Designing a nanobody against a DUF3244 protein from Bacteroidaceae

The target was a DUF3244 domain-containing protein from the Bacteroidaceae, and the sequence used may be just one domain of it. The site lay mostly on beta strands, with a few adjoining loops, and offered a mixture of hydrophobic, polar and charged side chains.

Here is the target: MKKIFLLFMGLVLFSDYAFADKNIELKTNESPVSVSQNQIPINATQSSTAIDILFLKGAVYKVIVTGAEGIVYQNEITVKTFDTVIIDISQYKSGNYNIYFYDKEGNEITGDFVL

And here is the starting binder, a nanobody of 126 residues: DVQLVESGGGLVQAGGSLRLSCAASGFTFSNDPMYWGRQAPGKGREWVSGITPKGSLTAYASSVKGRFTISRDNAKNTLYLQMNNLKPEDTALYYCVKKPSIKIGGNTITTGPDYWGQGTQVTVSS

Predicted structure:
Amino acid sequence: MKKIFLLFMGLVLFSDYAFADKNIELKTNESPVSVSQNQIPINATQSSTAIDILFLKGAVYKVIVTGAEGIVYQNEITVKTFDTVIIDISQYKSGNYNIYFYDKEGNEITGDFVL
Amino acid sequence: DVQLVESGGGLVQAGGSLRLSCAASGFTFSNDPMYWGRQAPGKGREWVSGITPKGSLTAYASSVKGRFTISRDNAKNTLYLQMNNLKPEDTALYYCVKKPSIKIGGNTITTGPDYWGQGTQVTVSS
């Protein structure tokens, strides 16, 4: 990604040549009973090569990533508070993806990203 | 050999600030998540804060959120904890912590025992 900064200085514009990590907005399933807040115990970011996942509490999760042609990653992981998991996406094709986290209690946390 | 050397502790009045540092060696620092832990007198160890390898995500214990800031400088192999608005209950031995990690297929997973430094003492007087 390039920012046209140098053109506004009248000479040479240094673009932002670094790709910043992008936050992956995570959400839970909606409930018919309105819940005013969501304490999602997972944070995630995307870079060009990886999904970094930081877990805020211990749990066992089934983690699934889907793309245009179906499941491209599936694993069951046991994490402790502040554990980090990194999914390598460097070989993934360009397109739209979803990521799912299922805990043992049946809760679903979802997000999406684009490559 | 993994080595984690904390510094920057000391005695400080309530409301004051300290910045802790951890010099890391014996592993590729930029590949690993890093953490601060602490142990107050007569209590067990507890997690304080964590940071991902690139620094893109941070997490904090609820008791310190908004007052403490974790950061890292991967060029200097150094982990930091900026502690502001210190309270007497923050009195503890503060540890730099590395969790071991491995790559398995498409992910990195923590495994094995944690590496804890020697600690640096923080004492907050009222």

Numbering runs sequentially along each chain and follows no antibody scheme. Every structure and binding effect here was computed, so however plausible they seem, none is a measurement. Each trial made one or more substitutions in the working design, meaning the best binder up to that point, and was compared with it. The starting nanobody could not be placed on the target with any confidence, so at the outset none of its residues had contacts we could trust.

The first trial was P53A, which exchanged a rigid proline in the binder's CDR2 for alanine. Applied to this binder, it was predicted to be detrimental to binding, and it was dropped. The placement stayed uncertain, leaving no contacts to explain the loss.

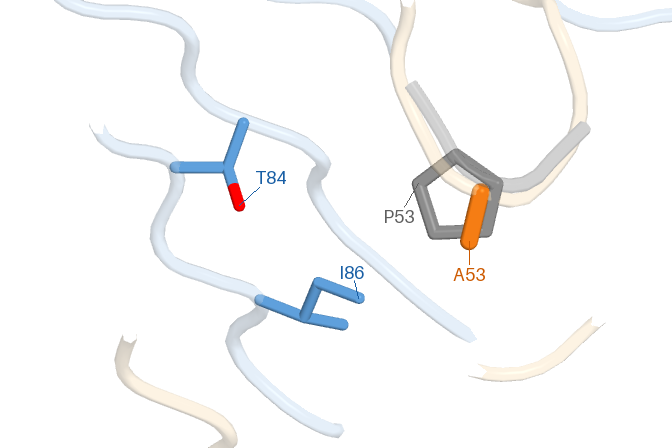
P53A near target T84 and I86, with the old side chain in gray, the new one in orange and the target's residues in blue. These views use one predicted model apiece and draw its polar contacts as dashes; the discussion ignores those that don't recur across predictions.

Next came Y35F, which removed the hydroxyl from a CDR1 tyrosine with no established partner. As a result, predicted affinity decreased. The ring was still there, so the hydroxyl may have mattered, but the model was too unsettled to show how.

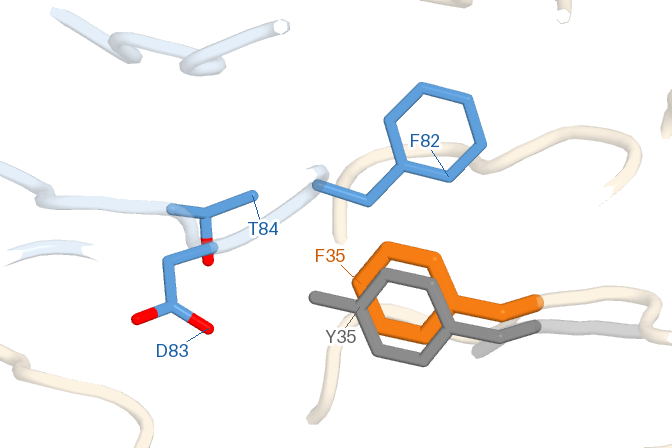
Y35F with target F82, D83 and T84.

The third trial, T111V, went into CDR3 and replaced the hydroxyl of a threonine with a methyl group. When this substitution was made, modelled binding went down. A side chain of similar shape but greater hydrophobicity brought no dependable docking.

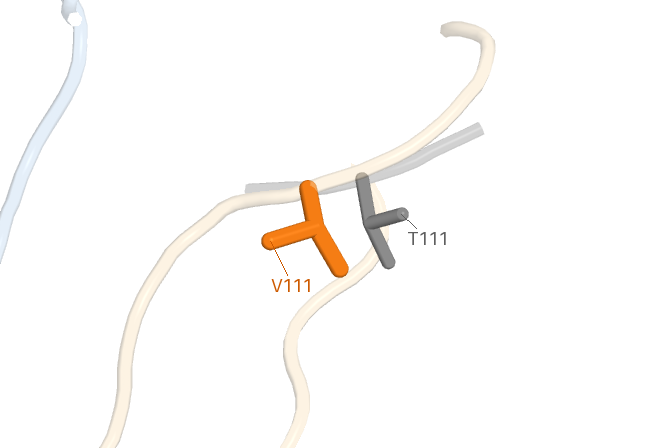
T111V, with no target residue close enough to be drawn.

K99Y traded a flexible, positively charged lysine near the start of CDR3 for an aromatic ring. For predicted binding, it was detrimental. Neither residue could be assigned a partner, so the cause remained open.

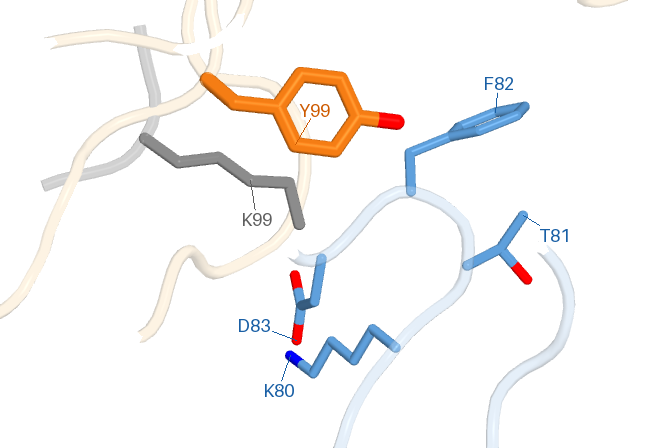
K99Y beside target K80, T81, F82 and D83.

The fifth trial paired substitutions in CDR2, P53Y/S56T, adding a ring at one position and a methyl branch at the other. Applied together, they were predicted to be about neutral for binding. The nanobody still had no clear place on the target, and the pair was not adopted.

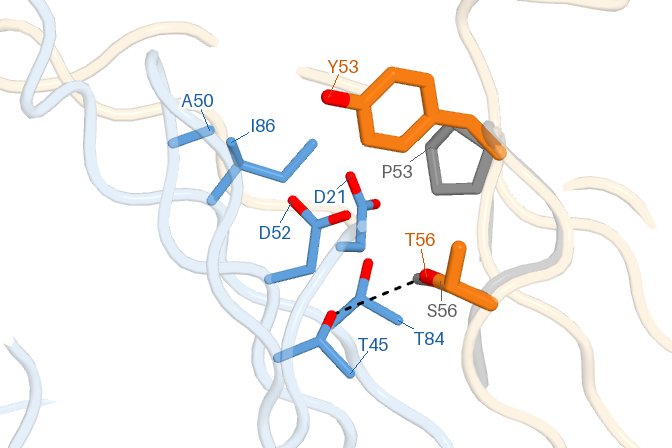
P53Y/S56T with target D21, T45, A50, D52, T84 and I86.

Y35F/N107F repeated the hydroxyl removal in CDR1 and put a phenylalanine in place of a CDR3 asparagine. As a result of the pair, computed affinity fell, again without a trustworthy complex. Since Y35F had been unfavorable alone, this said little about the phenylalanine at 107.

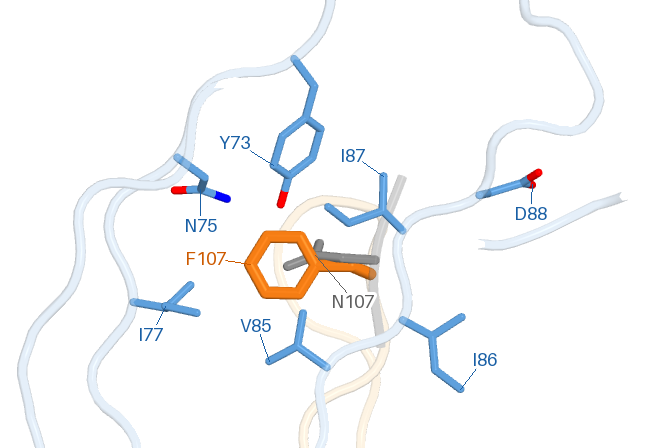
N107F near target Y73, I87 and D88.

Then came P33L, a larger, more flexible hydrophobic residue in place of a CDR1 proline. With leucine there, binding was expected to go down. No reliable interface emerged to tell us why.

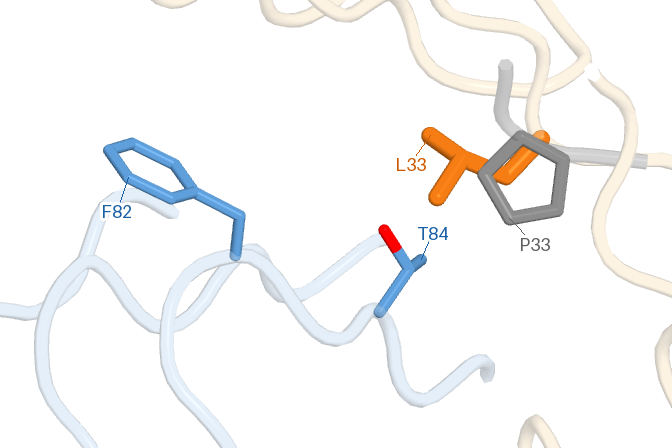
P33L with target F82 and T84.

G50D introduced an acidic side chain at the start of CDR2, where there had been no side chain at all. For binding to the target, the prediction was unfavorable. The docking remained too doubtful to separate an effect of size from one of charge.

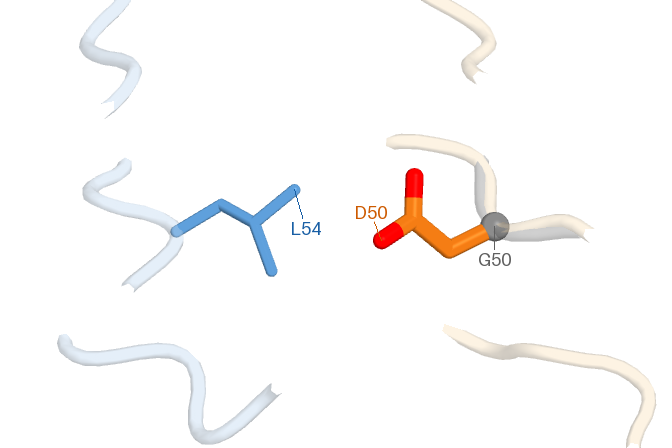
G50D near target L54, with the old binder laid onto the new pose.

A59P put a proline at the far end of CDR2, restricting the backbone and removing its amide hydrogen. In this binder, it was predicted to be detrimental, and it too gave no convincing placement. The starting sequence therefore remained the working design.

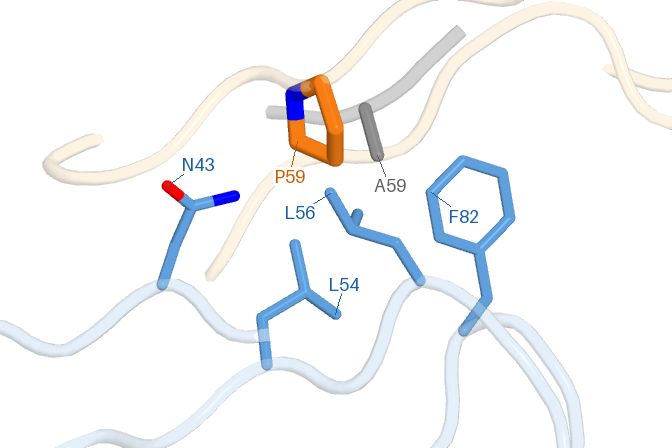
A59P among target N43, L54, L56 and F82.

The tenth trial was I109Y, replacing a CDR3 isoleucine that likewise had no known partner. As a result of I109Y, predicted affinity increased greatly, and this became the working design. The nanobody now took up a defined position. Its Y109 packed against the target's I77 and V85 and made hydrogen bonds to the target's Y73 and N75. Tyrosine plausibly suited this spot because it could do both jobs, covering hydrophobic side chains with its ring while reaching polar ones with its hydroxyl. That may have been enough to anchor the loop.

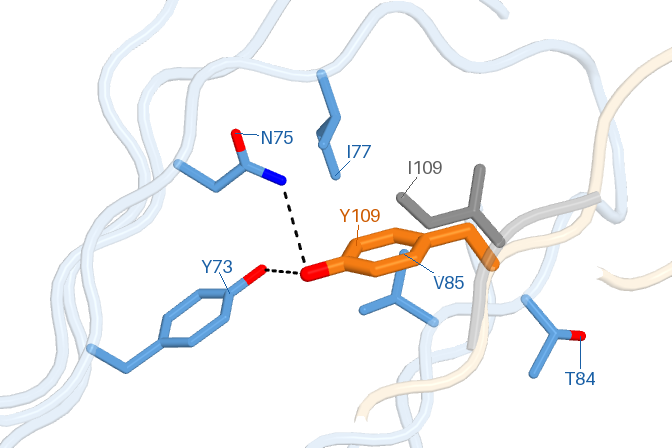
I109Y with target Y73, N75, I77 and V85.

G50D was then tried on this new background, where the binder's glycine just grazed the target's L54 and F82. When the substitution was made, modelled binding went down sharply, and it was discarded. The defined placement vanished. A likely explanation is that aspartate crowded a close approach and put a charge against hydrophobic residues, where it would have to shed water with nothing to pair with.

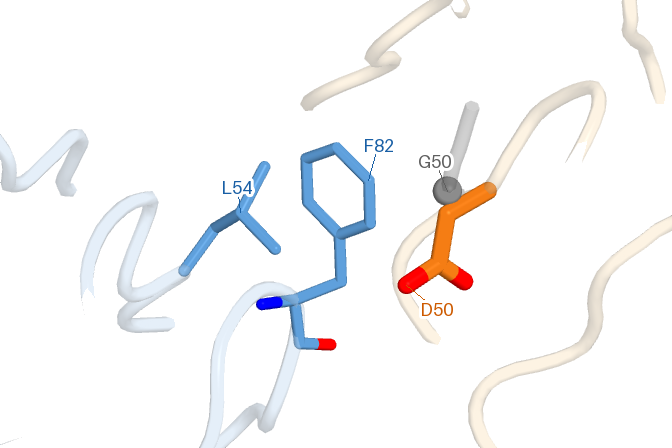
G50D next to target L54 and F82.

N107A shortened a CDR3 asparagine that had rested against the target's Y73 and I87 and hydrogen bonded to the backbone of its D88. For predicted binding, N107A was beneficial, and it was carried forward. Alanine kept the packing on Y73 and I87, while the neighboring binder residue, G106, gained a backbone-to-backbone hydrogen bond with D88. Elsewhere, binder K99 lost its bond to the backbone of target T81, and binder T108 stopped packing on target I86. Perhaps the smaller side chain let the loop lie closer to the target's strand, so that the main chain took over the job of the asparagine.

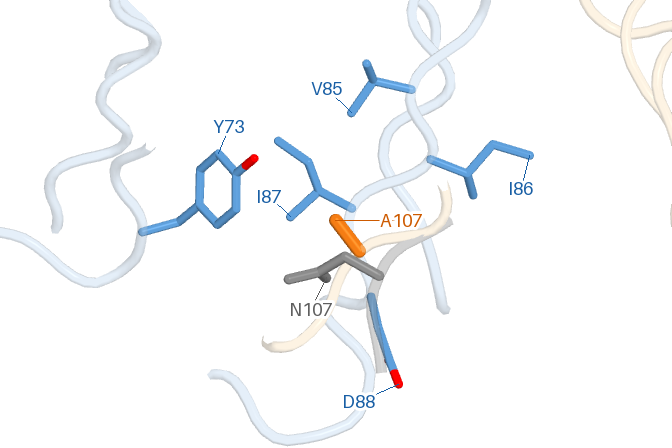
N107A with target Y73, I87 and D88.

The next trial, T52H, enlarged a CDR2 threonine that made only glancing contact with the target's D52 and T84. Applied to the working design, it was predicted to be strongly detrimental, and the threonine stayed. Histidine did form a hydrogen bond to target D52, but the whole nanobody shifted. Binder K54 gained a salt bridge with target D21, and binder K99 picked up contacts with target T81 and F82. Meanwhile, binder Y35 lost both its packing and its hydrogen bond at F82, and binder S56 lost its bond to target T45. The ring was probably too bulky for this position, and the new contacts apparently did not repay those it displaced.

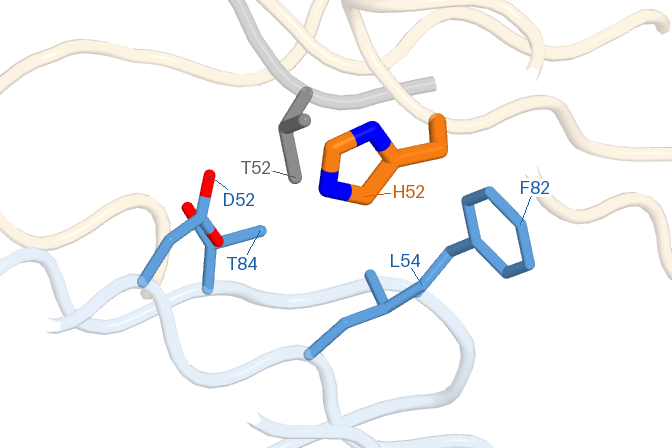
T52H with target D52, L54, F82 and T84.

G106R/T110N changed both ends of a stretch of CDR3. The glycine had bonded through its backbone to target D88. The threonine had hydrogen bonded to target D83, and had held target T84 through packing, backbone pairing and a further bond to its backbone. As a result of the pair, computed affinity decreased, and neither was kept. Arginine preserved the backbone bond, added a salt bridge to D88, packed on D88 and target Q91, and bonded to target S90. Asparagine retained only the backbone pairing with T84. Binder T111 came to rest on D83, but binder A107 and L57 lost their packing on target I87 and I53, respectively. Losing the threonine's close fit may have outweighed the arginine's gains, although neither substitution was tested alone.

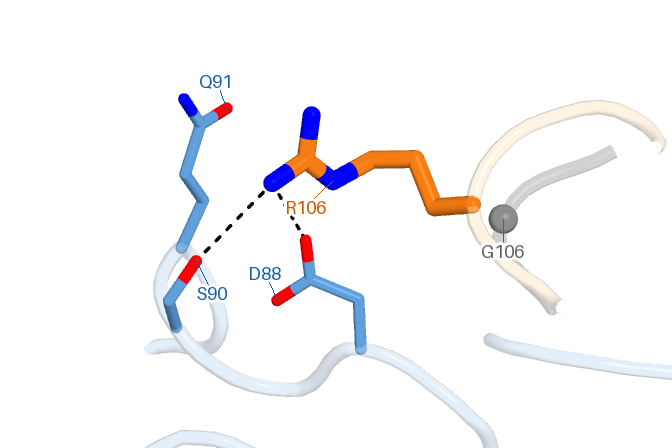
G106R with target D88, S90 and Q91.

P100G/G112D altered CDR3 residues that had no lasting contact with the target. When both were made, predicted binding went up, and both entered the working design. The aspartate formed a salt bridge with target K80, while the new glycine still touched nothing consistently. Binder K99 recovered its bond to the backbone of target T81 and binder S56 packed on target T45, though binder L57 came away from target I53. The charge pairing is an attractive explanation, but removing the proline may also have let the loop settle, so the credit belongs to the pair.

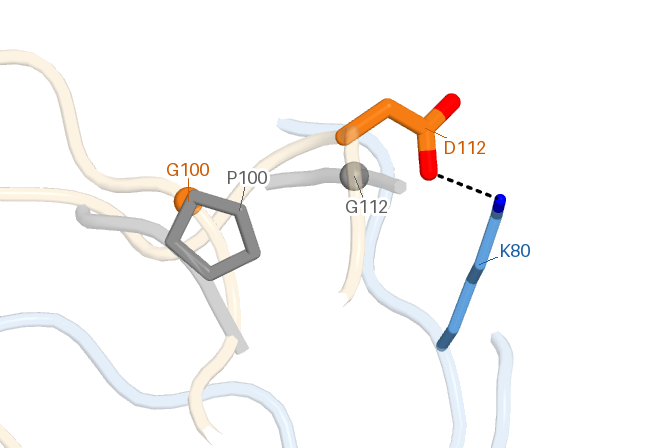
P100G/G112D with target K80.

K99I/Y109M put hydrophobic side chains at positions in CDR3 that had been making polar contacts. The lysine had a salt bridge to target D83 as well as its bond to T81, and the tyrosine was still bonded to target Y73 and N75 while packing on Y73, I77 and V85. For modelled binding, the pair was severely detrimental and was rejected. Isoleucine found no steady partner, and methionine kept only the packing on I77 and V85. Binder T111 gained a backbone hydrogen bond to target K80, while framework W47 lost its packing on target T81. The blame cannot be divided, but the result fitted the idea that hydrophobic contact alone was not enough at 109, where isoleucine had also fared poorly.

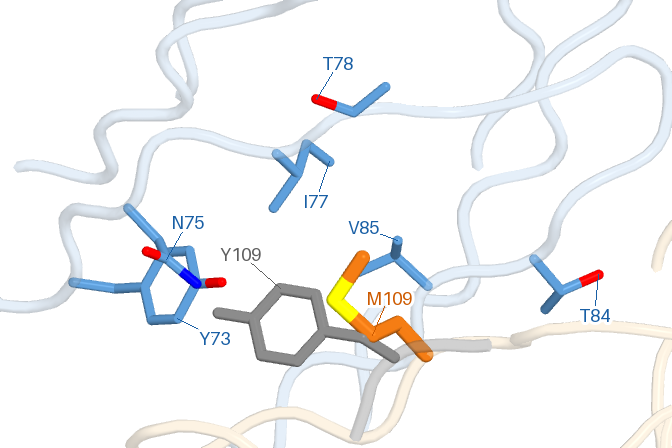
Y109M with target Y73, N75, I77 and V85.

P33Y/G106W brought large aromatic rings into CDR1 and CDR3. The proline had sat against target T84, and the glycine still had its backbone bond to target D88. Applied to this binder, the pair was predicted to be highly detrimental, and it was left out. Tyrosine packed on target L54 as well as T84, and tryptophan kept the backbone bond while packing on D88 and Q91. However, binder Y35 lost its hold on target F82, and binder W47 again left T81. The added bulk, from either ring or both, may have pushed the nanobody away from that loop region of the target.

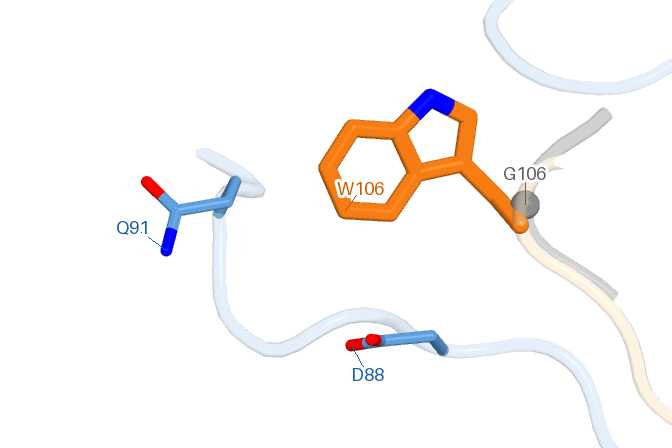
G106W with target D88 and Q91.

The best design overall thus carried P100G/N107A/I109Y/G112D. It was predicted to bind far better than the starting nanobody, and its interface was modelled with confidence.

Here is its sequence: DVQLVESGGGLVQAGGSLRLSCAASGFTFSNDPMYWGRQAPGKGREWVSGITPKGSLTAYASSVKGRFTISRDNAKNTLYLQMNNLKPEDTALYYCVKKGSIKIGGATYTTDPDYWGQGTQVTVSS

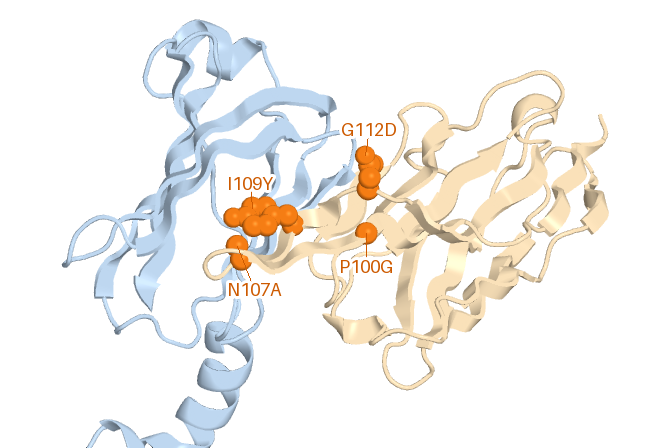
The whole final complex, with the target in pale blue, the binder in pale orange and the side chains that differ from the start as orange spheres.

So what does this target want from a binder? The predictions favor a CDR3 that lies along its strand, with the backbones of binder G106, T108 and T110 pairing with target D88, I86 and T84. Above all, they favor tyrosine at 109, packing on target Y73, I77 and V85 and bonding to Y73 and N75. Beside it, they favor a small alanine at 107 against target Y73 and I87. On evidence from paired substitutions, they also favor threonine at 110 for target D83 and T84, lysine at 99 for D83 and the T81 backbone, and aspartate at 112 for K80, accompanied by glycine at 100.

The rest of the modelled interface rests on binder Y35 and W47 around target F82, P33 and P53 on target T84 and I86, and L57 and A59 on target L54, with polar K54 and S56 reaching target S47, T49 and T45. The predictions argue against charge at binder position 50, bulk at 52, large rings at 33 and 106 together, and purely hydrophobic residues at 99 and 109 together. Added contacts were no guarantee of better predicted binding, particularly when they came at the cost of the hold on target F82 or T84.